# An antibody Fv against a nuclear transport factor 2 family protein

The antibody covered a patch of aromatic and aliphatic side chains, interspersed with charged ones, on a nuclear transport factor 2 family protein from Pseudomonadota. Strands, loops and a stretch of helix all contributed to this surface. Every structure and outcome here was computed, not measured.

Target sequence: MQRTVHDYLKALEAGDADKAASLFIPDGWVESPFLGRLPVRQFIKKVAESSKGTKLTVHDVLVSAEGHLRAVAYYLYDWRLKDGSRVAFDCADVFNFDPSSGRIQSIVLVYDTHPVRGVVESKYP

Starting antibody: VH: EVQLVESGGGLVQPGGSLRLSCAASGFTSSLYVWHWVRQAPGKGLEWVASIFPLFDVTSYADSVKGRFTISADTSKNTAYLQMNSLRAEDTAVYYCARTPNALTPLRNALVYWGQGTLVTVSS VL: DIQMTQSPSSLSASVGDRVTITCRASQSIYNYLAWYQQKPGKAPKLLIYSASSLQSGVPSRFSGSRSGTDFTLTISSLQPEDFATYYCQQGYRSVTDLTFGQGTKVEIK

Predicted starting complex, target first:
């Protein structure tokens, strides 16, 4: 699980849709608050086309205390948009794994929004 | 404060075309989601179209699919609605609405609204 | 598509009354629900987002709540400036897939 999470994050950072897709089962998907649920290859393509450069800094990879085939990647997403602007935010992506293959079945993307935290005002104009 | 100003409304015959513009003040970003919402006289609000420029994703109400095209020019901080094959039932005030940065929890709500522009489709 | 059904279609109330407006979604939309106020001749104004979060600058007499697929806008003590039509709006599936309720007209006696 943990190695697959790191390999996915490297593929996401590189915009490598083929590598990312190889880590999923054929019907694997990613769900994001922006685009909804998409097949993994389509999701990586959309993200890569929106970016002039992406850097991911992994904080931790967490696993289920209940023994579920589930991991959480906790990382900083530093995103240079194709319009030239730059944004950065922490993510907590929830990975669910297929028990028969050990490949990724799905990812639910969760990220930190700061408009109400007080100390990081105007982080998102 | 962000201000949205619509323009391009007017009187047009059935089958005609109009192009609406919505210019925003302040910062521009591909992270802003643009919407058109219309209101026929004496009726409620009807969502018409949306564009998320960052991902080049558009969406349309069934009533306008194939006839209307939404677009945005992020460098000009402006969204557009091209309306073709207009019908009498398209008669409405057309509001432009926009989100703040889509990274915020407000991304699914219409935070900023223009004053509206009237489109009348009549013989 | 997700349908949003508002009730009542209109109501009359006195200044100081507690007013409740209901919006029902045709399927689960979690908390992806917003409330708007629209006065005659004016653009709508956002009141509540995420079902229960009060938008900046909106008076605290406005509140929102959720029970399953039922959503409620409450005005705790109606004021003269609250004469308006109120709309709910869902944005569940994506940022580009929106539906409005039919509206509720609030008249002040």
């Amino acid at each position: 699980m943990q190695r697959t999470v790191h390999d996915y994050l490297k593929a996401l950072e590189a915009g490598d849709a083929d590598k990312a897709a190889s880590l999923f089962i054929p019907d694997g998907w990613v769900e994001s608050p922006f685009l909804g649920r998409l097949p993994v290859r389509q999701f990586i393509k959309k993200v890569a086309e929106s970016s002039k450069g992406t850097k991911l800094t992994v904080h931790d990879v967490l696993v289920s205390a209940e023994g579920h085939l589930r991991a959480v990647a906790y990382y900083l997403y530093d995103w240079r948009l194709k319009d030239g602007s730059r944004v950065a935010f922490d993510c907590a992506d929830v990975f669910n794994f297929d028990p028969s293959s050990g490949r990724i079945q799905s990812i639910v993307l969760v990220y930190d929004t700061h408009p109400v935290r007080g100390v990081v005002e105007s982080k998102y104009p | 404060e962000v201000q949205l100003v619509e323009s391009g409304g007017g009187l047009v015959q059935p089958g005609g075309s109009l192009r609406l513009s919505c210019a925003a003040s302040g910062f521009t970003s591909s992270l802003y989601v643009w919407h058109w919402v219309r209101q026929a006289p004496g009726k409620g609000l009807e969502w018409v179209a949306s564009i998320f420029p960052l991902f080049d994703v558009t969406s349309y109400a069934d009533s306008v699919k194939g006839r209307f095209t939404i677009s945005a020019d992020t460098s000009k901080n402006t969204a557009y609605l091209q309306m073709n094959s207009l019908r009498a039932e398209d008669t409405a005030v057309y509001y432009c609405a926009r989100t703040p940065n889509a990274l915020t929890p407000l991304r699914n709500a219409l935070v900023y609204w223009g004053q509206g522009t009237l489109v009348t489709v009549s013989s | 598509d997700i349908q949003m059904t508002q009730s009542p279609s209109s109501l009359s109330a006195s200044v100081g009354d507690r007013v409740t407006i209901t919006c029902r979604a045709s399927q689960s939309i979690y908390n992806y629900l917003a409330w708007y106020q629209q006065k005659p001749g004016k653009a709508p104004k956002l009141l509540i987002y995420s079902a229960s979060s009060l938008q900046s600058g909106v008076p605290s007499r406005f509140s929102g709540s959720r029970s399953g697929t039922d959503f409620t806008l409450t005005i705790s003590s109606l004021q003269p400036e609250d004469f308006a039509t109120y709309y709910c709006q869902q944005g569940y599936r994506s940022v580009t897939d929106l539906t409005f309720g039919q509206g509720t007209k609030v008249e002040i006696k």

Residues are numbered sequentially along each chain, not by an antibody scheme. At the start, heavy-chain L54 and F55 in CDR-H2 lay against target S50 and W79. Heavy-chain L103 in CDR-H3 nestled among target F34, V87, F89 and Y111, while CDR-H1 met target L81 and D83. Each candidate was built on, and compared with, the best design so far, called the baseline.

## 1. Heavy-chain L103I

Heavy-chain L103I scored below the baseline and was dropped. Leucine had contacted target F34, V87, F89 and Y111, with a backbone hydrogen bond to Y111. Isoleucine kept only target F34 and V87. The two side chains are the same size, so branching closer to the backbone probably spoiled the fit. New contacts between heavy-chain Y32 and target P125 did not compensate.

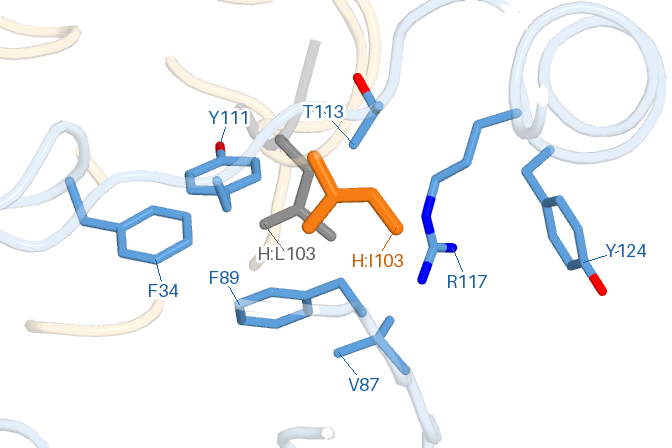
Heavy-chain L103I, with the old side chain in gray, the new one in orange, and target residues including F34, V87, F89 and Y111 in blue. Throughout, dashed lines are the polar contacts of just the one model drawn; the text follows the consensus of the predictions, so the two can differ.

## 2. Light-chain S94R

The predicted effect of light-chain S94R was about neutral, and the baseline stood. In CDR-L3, serine had only grazed target F34, whereas arginine rested against target L35. Heavy-chain Y32 also gained a hydrogen bond to the backbone of target P125. Added contacts did not translate into a better design.

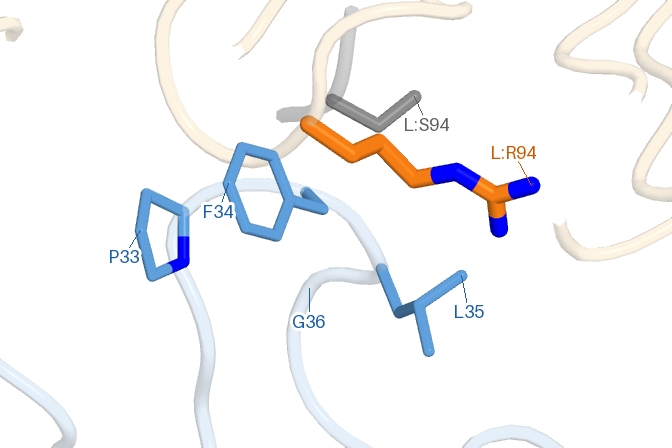
Light-chain S94R beside target P33, F34, L35 and G36.

## 3. Heavy-chain S29Y / light-chain V95P

Together, heavy-chain S29Y / light-chain V95P had a positive predicted effect, and both entered the baseline. The CDR-H1 serine had scarcely reached target D83, while tyrosine lay against target S85, V120 and Y124. In CDR-L3, proline settled onto target F34, which valine had only brushed. The aromatic ring may have buried more surface, and proline may have steadied its loop, but this candidate could not separate their contributions.

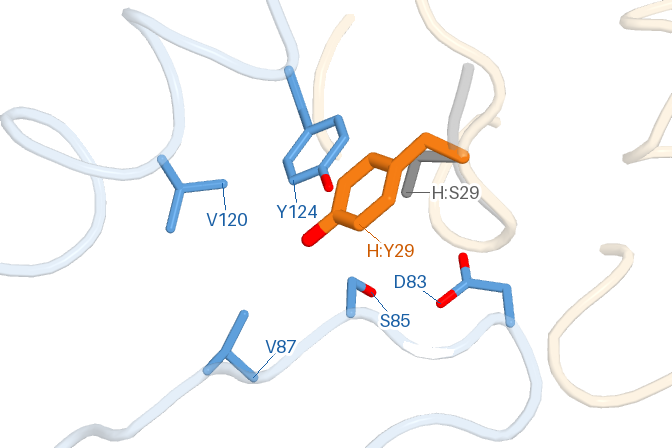
Heavy-chain S29Y with target D83, S85, V120 and Y124.

## 4. Heavy-chain L54F / light-chain S94G

The candidate carrying heavy-chain L54F / light-chain S94G scored far below the baseline and was discarded. The leucine had fitted against target S50, W79 and L81, with a backbone hydrogen bond to target K82. The serine by now contacted target L35. The edited antibody could not be placed reliably, so its contacts were unknown. Crowding by phenylalanine or loosening of CDR-L3 by glycine could have been responsible.

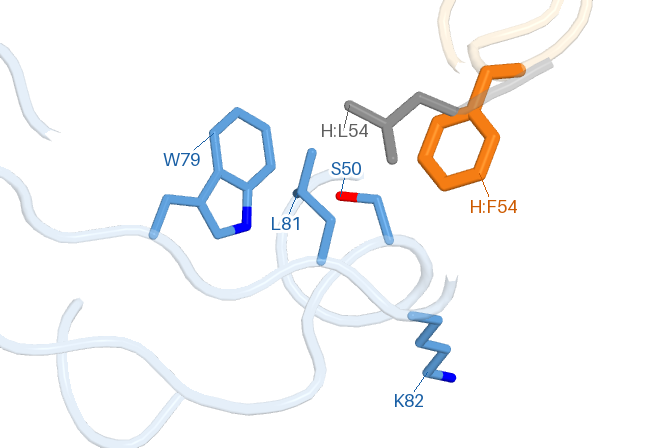
Heavy-chain L54F among target S50, W79, L81 and K82.

## 5. Light-chain P95A

For light-chain P95A the predicted effect was negative, so proline stayed. Its ring had sat against target F34, while alanine made only glancing contact with target P33 and F34. This single edit suggested that the ring was useful, either as a nonpolar surface or as a restraint on CDR-L3.

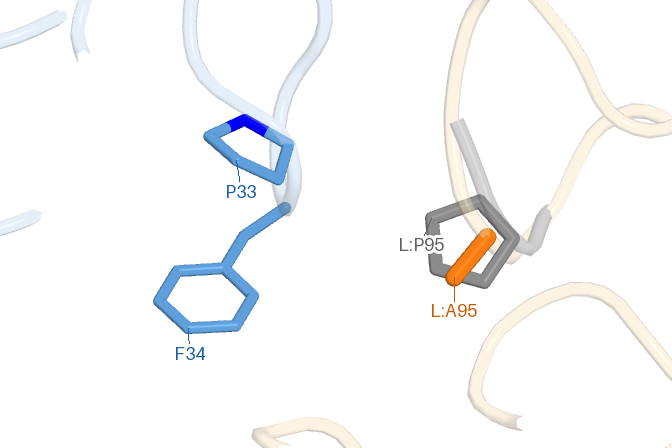
Light-chain P95A next to target P33 and F34.

## 6. Heavy-chain L31F

Heavy-chain L31F had a strongly negative predicted effect and was not kept. The CDR-H1 leucine had leaned on target L81, and with phenylalanine no dependable complex emerged. Both side chains are hydrophobic, so the likelier problem was a larger, rigid ring in a space suited to leucine.

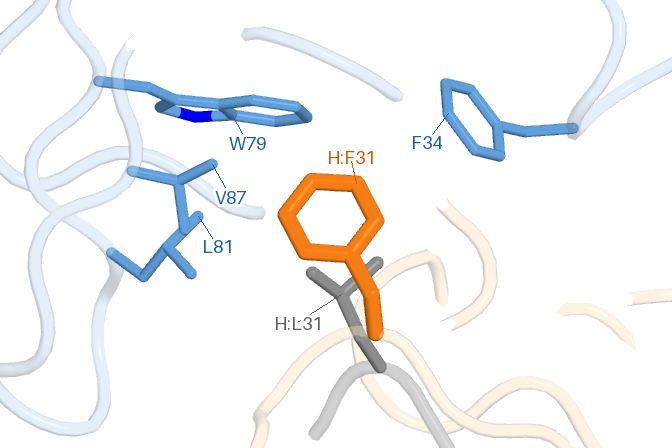
Heavy-chain L31F with target F34, W79, L81 and V87.

## 7. Heavy-chain S30R / light-chain P95V

With heavy-chain S30R / light-chain P95V, the design scored below the baseline, and neither edit was retained. Arginine in CDR-H1 still touched target D83 but lost serine's hydrogen bonds to it, and no salt bridge formed despite the opposite charges. Valine, like proline, contacted target F34. Either a poorly accommodated arginine or a less restrained CDR-L3 might have explained the decline.

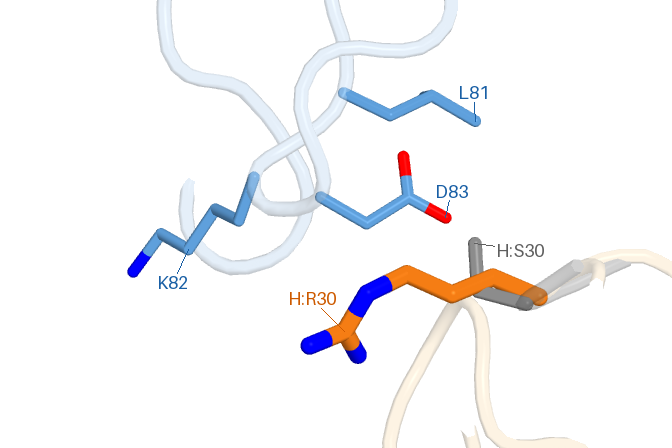
Heavy-chain S30R near target L81, K82 and D83.

## 8. Heavy-chain F52Y

Heavy-chain F52Y scored far below the baseline, which remained unchanged. The CDR-H2 phenylalanine had pressed against target F34, but the tyrosine version had no trustworthy placement. The only addition was a hydroxyl group, which may have lacked room or a hydrogen-bond partner in these nonpolar surroundings.

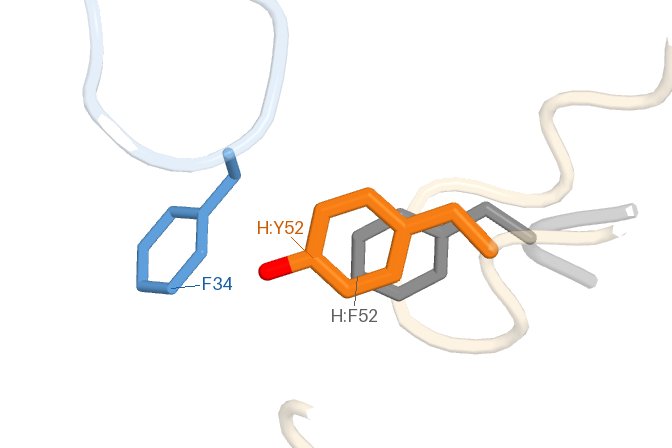
Heavy-chain F52Y beside target F34.

## 9. Heavy-chain A102P/N108T

The predicted effect of heavy-chain A102P/N108T was strongly negative, and the pair was set aside. Alanine had contacted target F34, while asparagine had no consistent target partner. The candidate's position on the target was uncertain. Proline restricts the backbone and threonine branches close to it, so either might have reshaped CDR-H3.

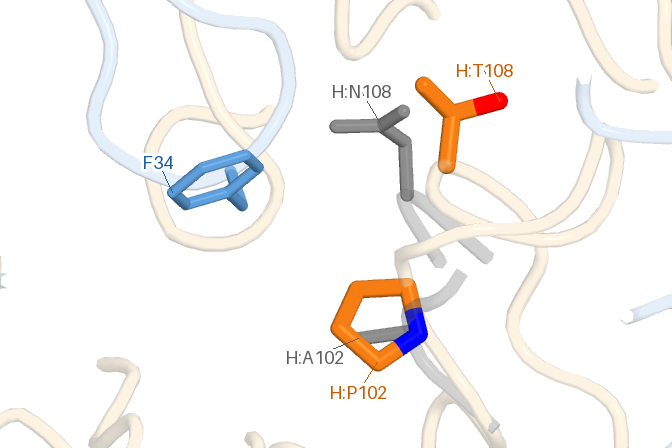
Heavy-chain A102P/N108T with target F34.

## 10. Heavy-chain P53W/L54E

This candidate, heavy-chain P53W/L54E, scored far below the baseline and went no further. Proline had only skimmed target K82, whereas leucine had covered target S50, W79 and L81. No reliable arrangement was found for the replacements. Glutamate may have put a charge against a largely nonpolar patch, and tryptophan may have crowded or distorted CDR-H2.

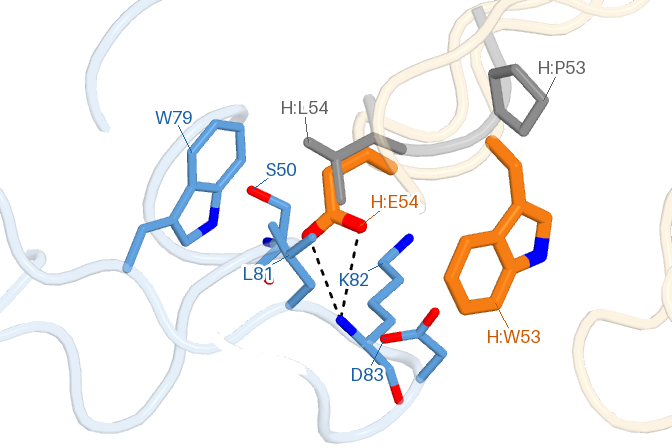
Heavy-chain P53W/L54E among target S50, W79, L81, K82 and D83.

## 11. Heavy-chain S30I

Heavy-chain S30I scored above the baseline and was carried forward. Isoleucine gave up serine's hydrogen bonds to target D83 but spread across target L81, K82 and D83. Elsewhere, heavy-chain P53 gained a backbone hydrogen bond to target K82, and heavy-chain A102 lost its contact with target F34. Broader packing apparently outweighed the lost polar bonds, a trade that arginine had not offered at this position.

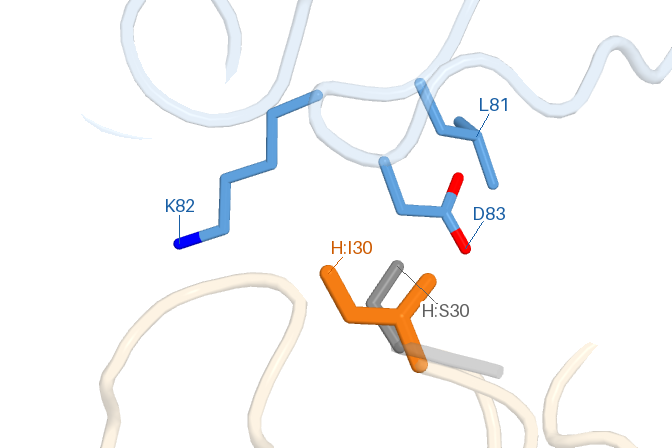
Heavy-chain S30I near target L81, K82 and D83.

## 12. Light-chain S94R

Tried on the current baseline, light-chain S94R had a positive predicted effect and was kept. Serine and arginine both contacted target L35. Heavy-chain R107 gained contact with target F34, while light-chain R93 lost a backbone hydrogen bond with target G36. These shifts did not clearly explain the gain. Because the same edit had been neutral in candidate 2, its value seemed to depend on the edits adopted since, perhaps the neighboring light-chain P95.

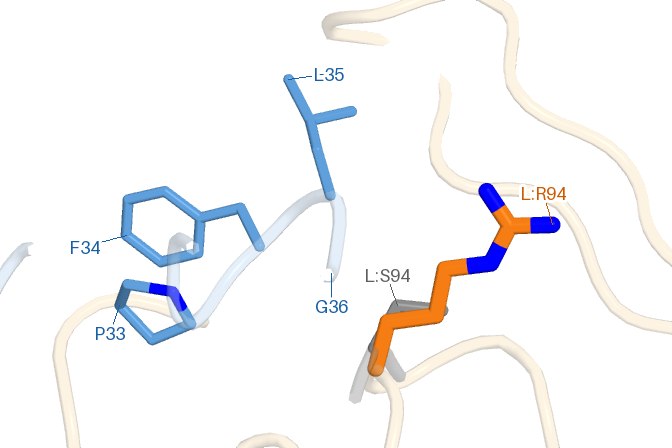
Light-chain S94R with target P33, F34, L35 and G36.

## 13. Light-chain R94M

Light-chain R94M scored far below the baseline, so arginine remained. Where arginine had rested on target L35, methionine found no lasting contact. Heavy-chain R107 and light-chain P95 also came away from target F34. A long nonpolar side chain was evidently not enough, and arginine's polar end may have helped position the surrounding loops.

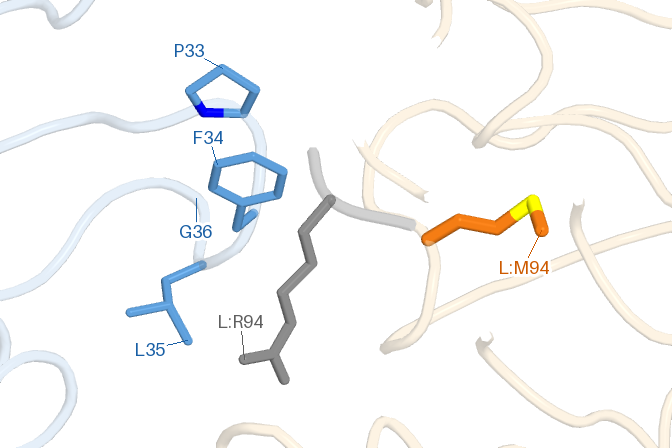
Light-chain R94M beside target P33, F34, L35 and G36.

## 14. Heavy-chain F55H/L103E

For heavy-chain F55H/L103E the predicted effect was strongly negative, and both edits were rejected. Phenylalanine had spanned target F34, L35, K46, S50 and W79, while leucine had occupied the cluster of target F34, V87, F89 and Y111. The new complex could not be modelled with confidence. Both edits brought polar groups to mostly hydrophobic sites, a plausible cause, although neither was tested alone.

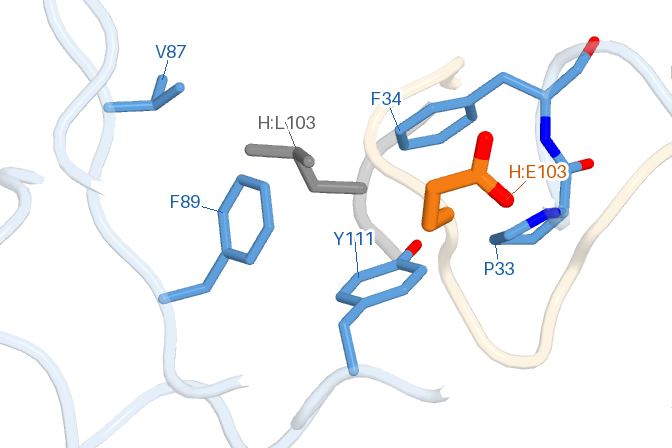
Heavy-chain L103E, laid onto the earlier design's pose, with target P33, F34, V87, F89 and Y111.

## The final design and what the target favored

The best design was candidate 12, which carried heavy-chain S29Y/S30I and light-chain S94R/V95P. It scored far above the start, and its interface was predicted with moderate confidence.

Final antibody: VH: EVQLVESGGGLVQPGGSLRLSCAASGFTYILYVWHWVRQAPGKGLEWVASIFPLFDVTSYADSVKGRFTISADTSKNTAYLQMNSLRAEDTAVYYCARTPNALTPLRNALVYWGQGTLVTVSS VL: DIQMTQSPSSLSASVGDRVTITCRASQSIYNYLAWYQQKPGKAPKLLIYSASSLQSGVPSRFSGSRSGTDFTLTISSLQPEDFATYYCQQGYRRPTDLTFGQGTKVEIK

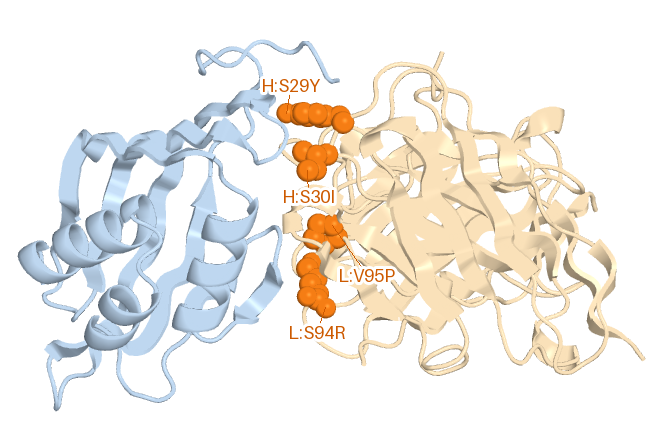
The whole final complex, with the target in pale blue, the antibody in pale orange, and side chains that differ from the start as orange spheres.

The predictions favored a closely fitted hydrophobic center. Heavy-chain F52, F55 and L103 surrounded target F34, while heavy-chain L31 and L54 covered target L81. Hydrogen bonds tied CDR-H2 to target K46 and K82 and CDR-H3 to target Y111, and heavy-chain D56 formed a salt bridge with target K82.

Around that center, the predictions favored a branched nonpolar side chain at heavy-chain position 30 and, in the later background, arginine at light-chain position 94 against target L35. Heavy-chain Y29 on target Y124 and light-chain P95 on target F34 were favored as a pair, with proline also preferred to alanine.

The changes to avoid, by these predictions, included even modest alterations of the center: a ring at heavy-chain position 31, a hydroxyl at 52 or different branching at 103. Methionine at light-chain position 94 was also disfavored, as were paired edits that brought bulk, charge or backbone restraint into CDR-H2 or CDR-H3. The modelled target was best served by keeping the central leucines and phenylalanines and improving the fit around them.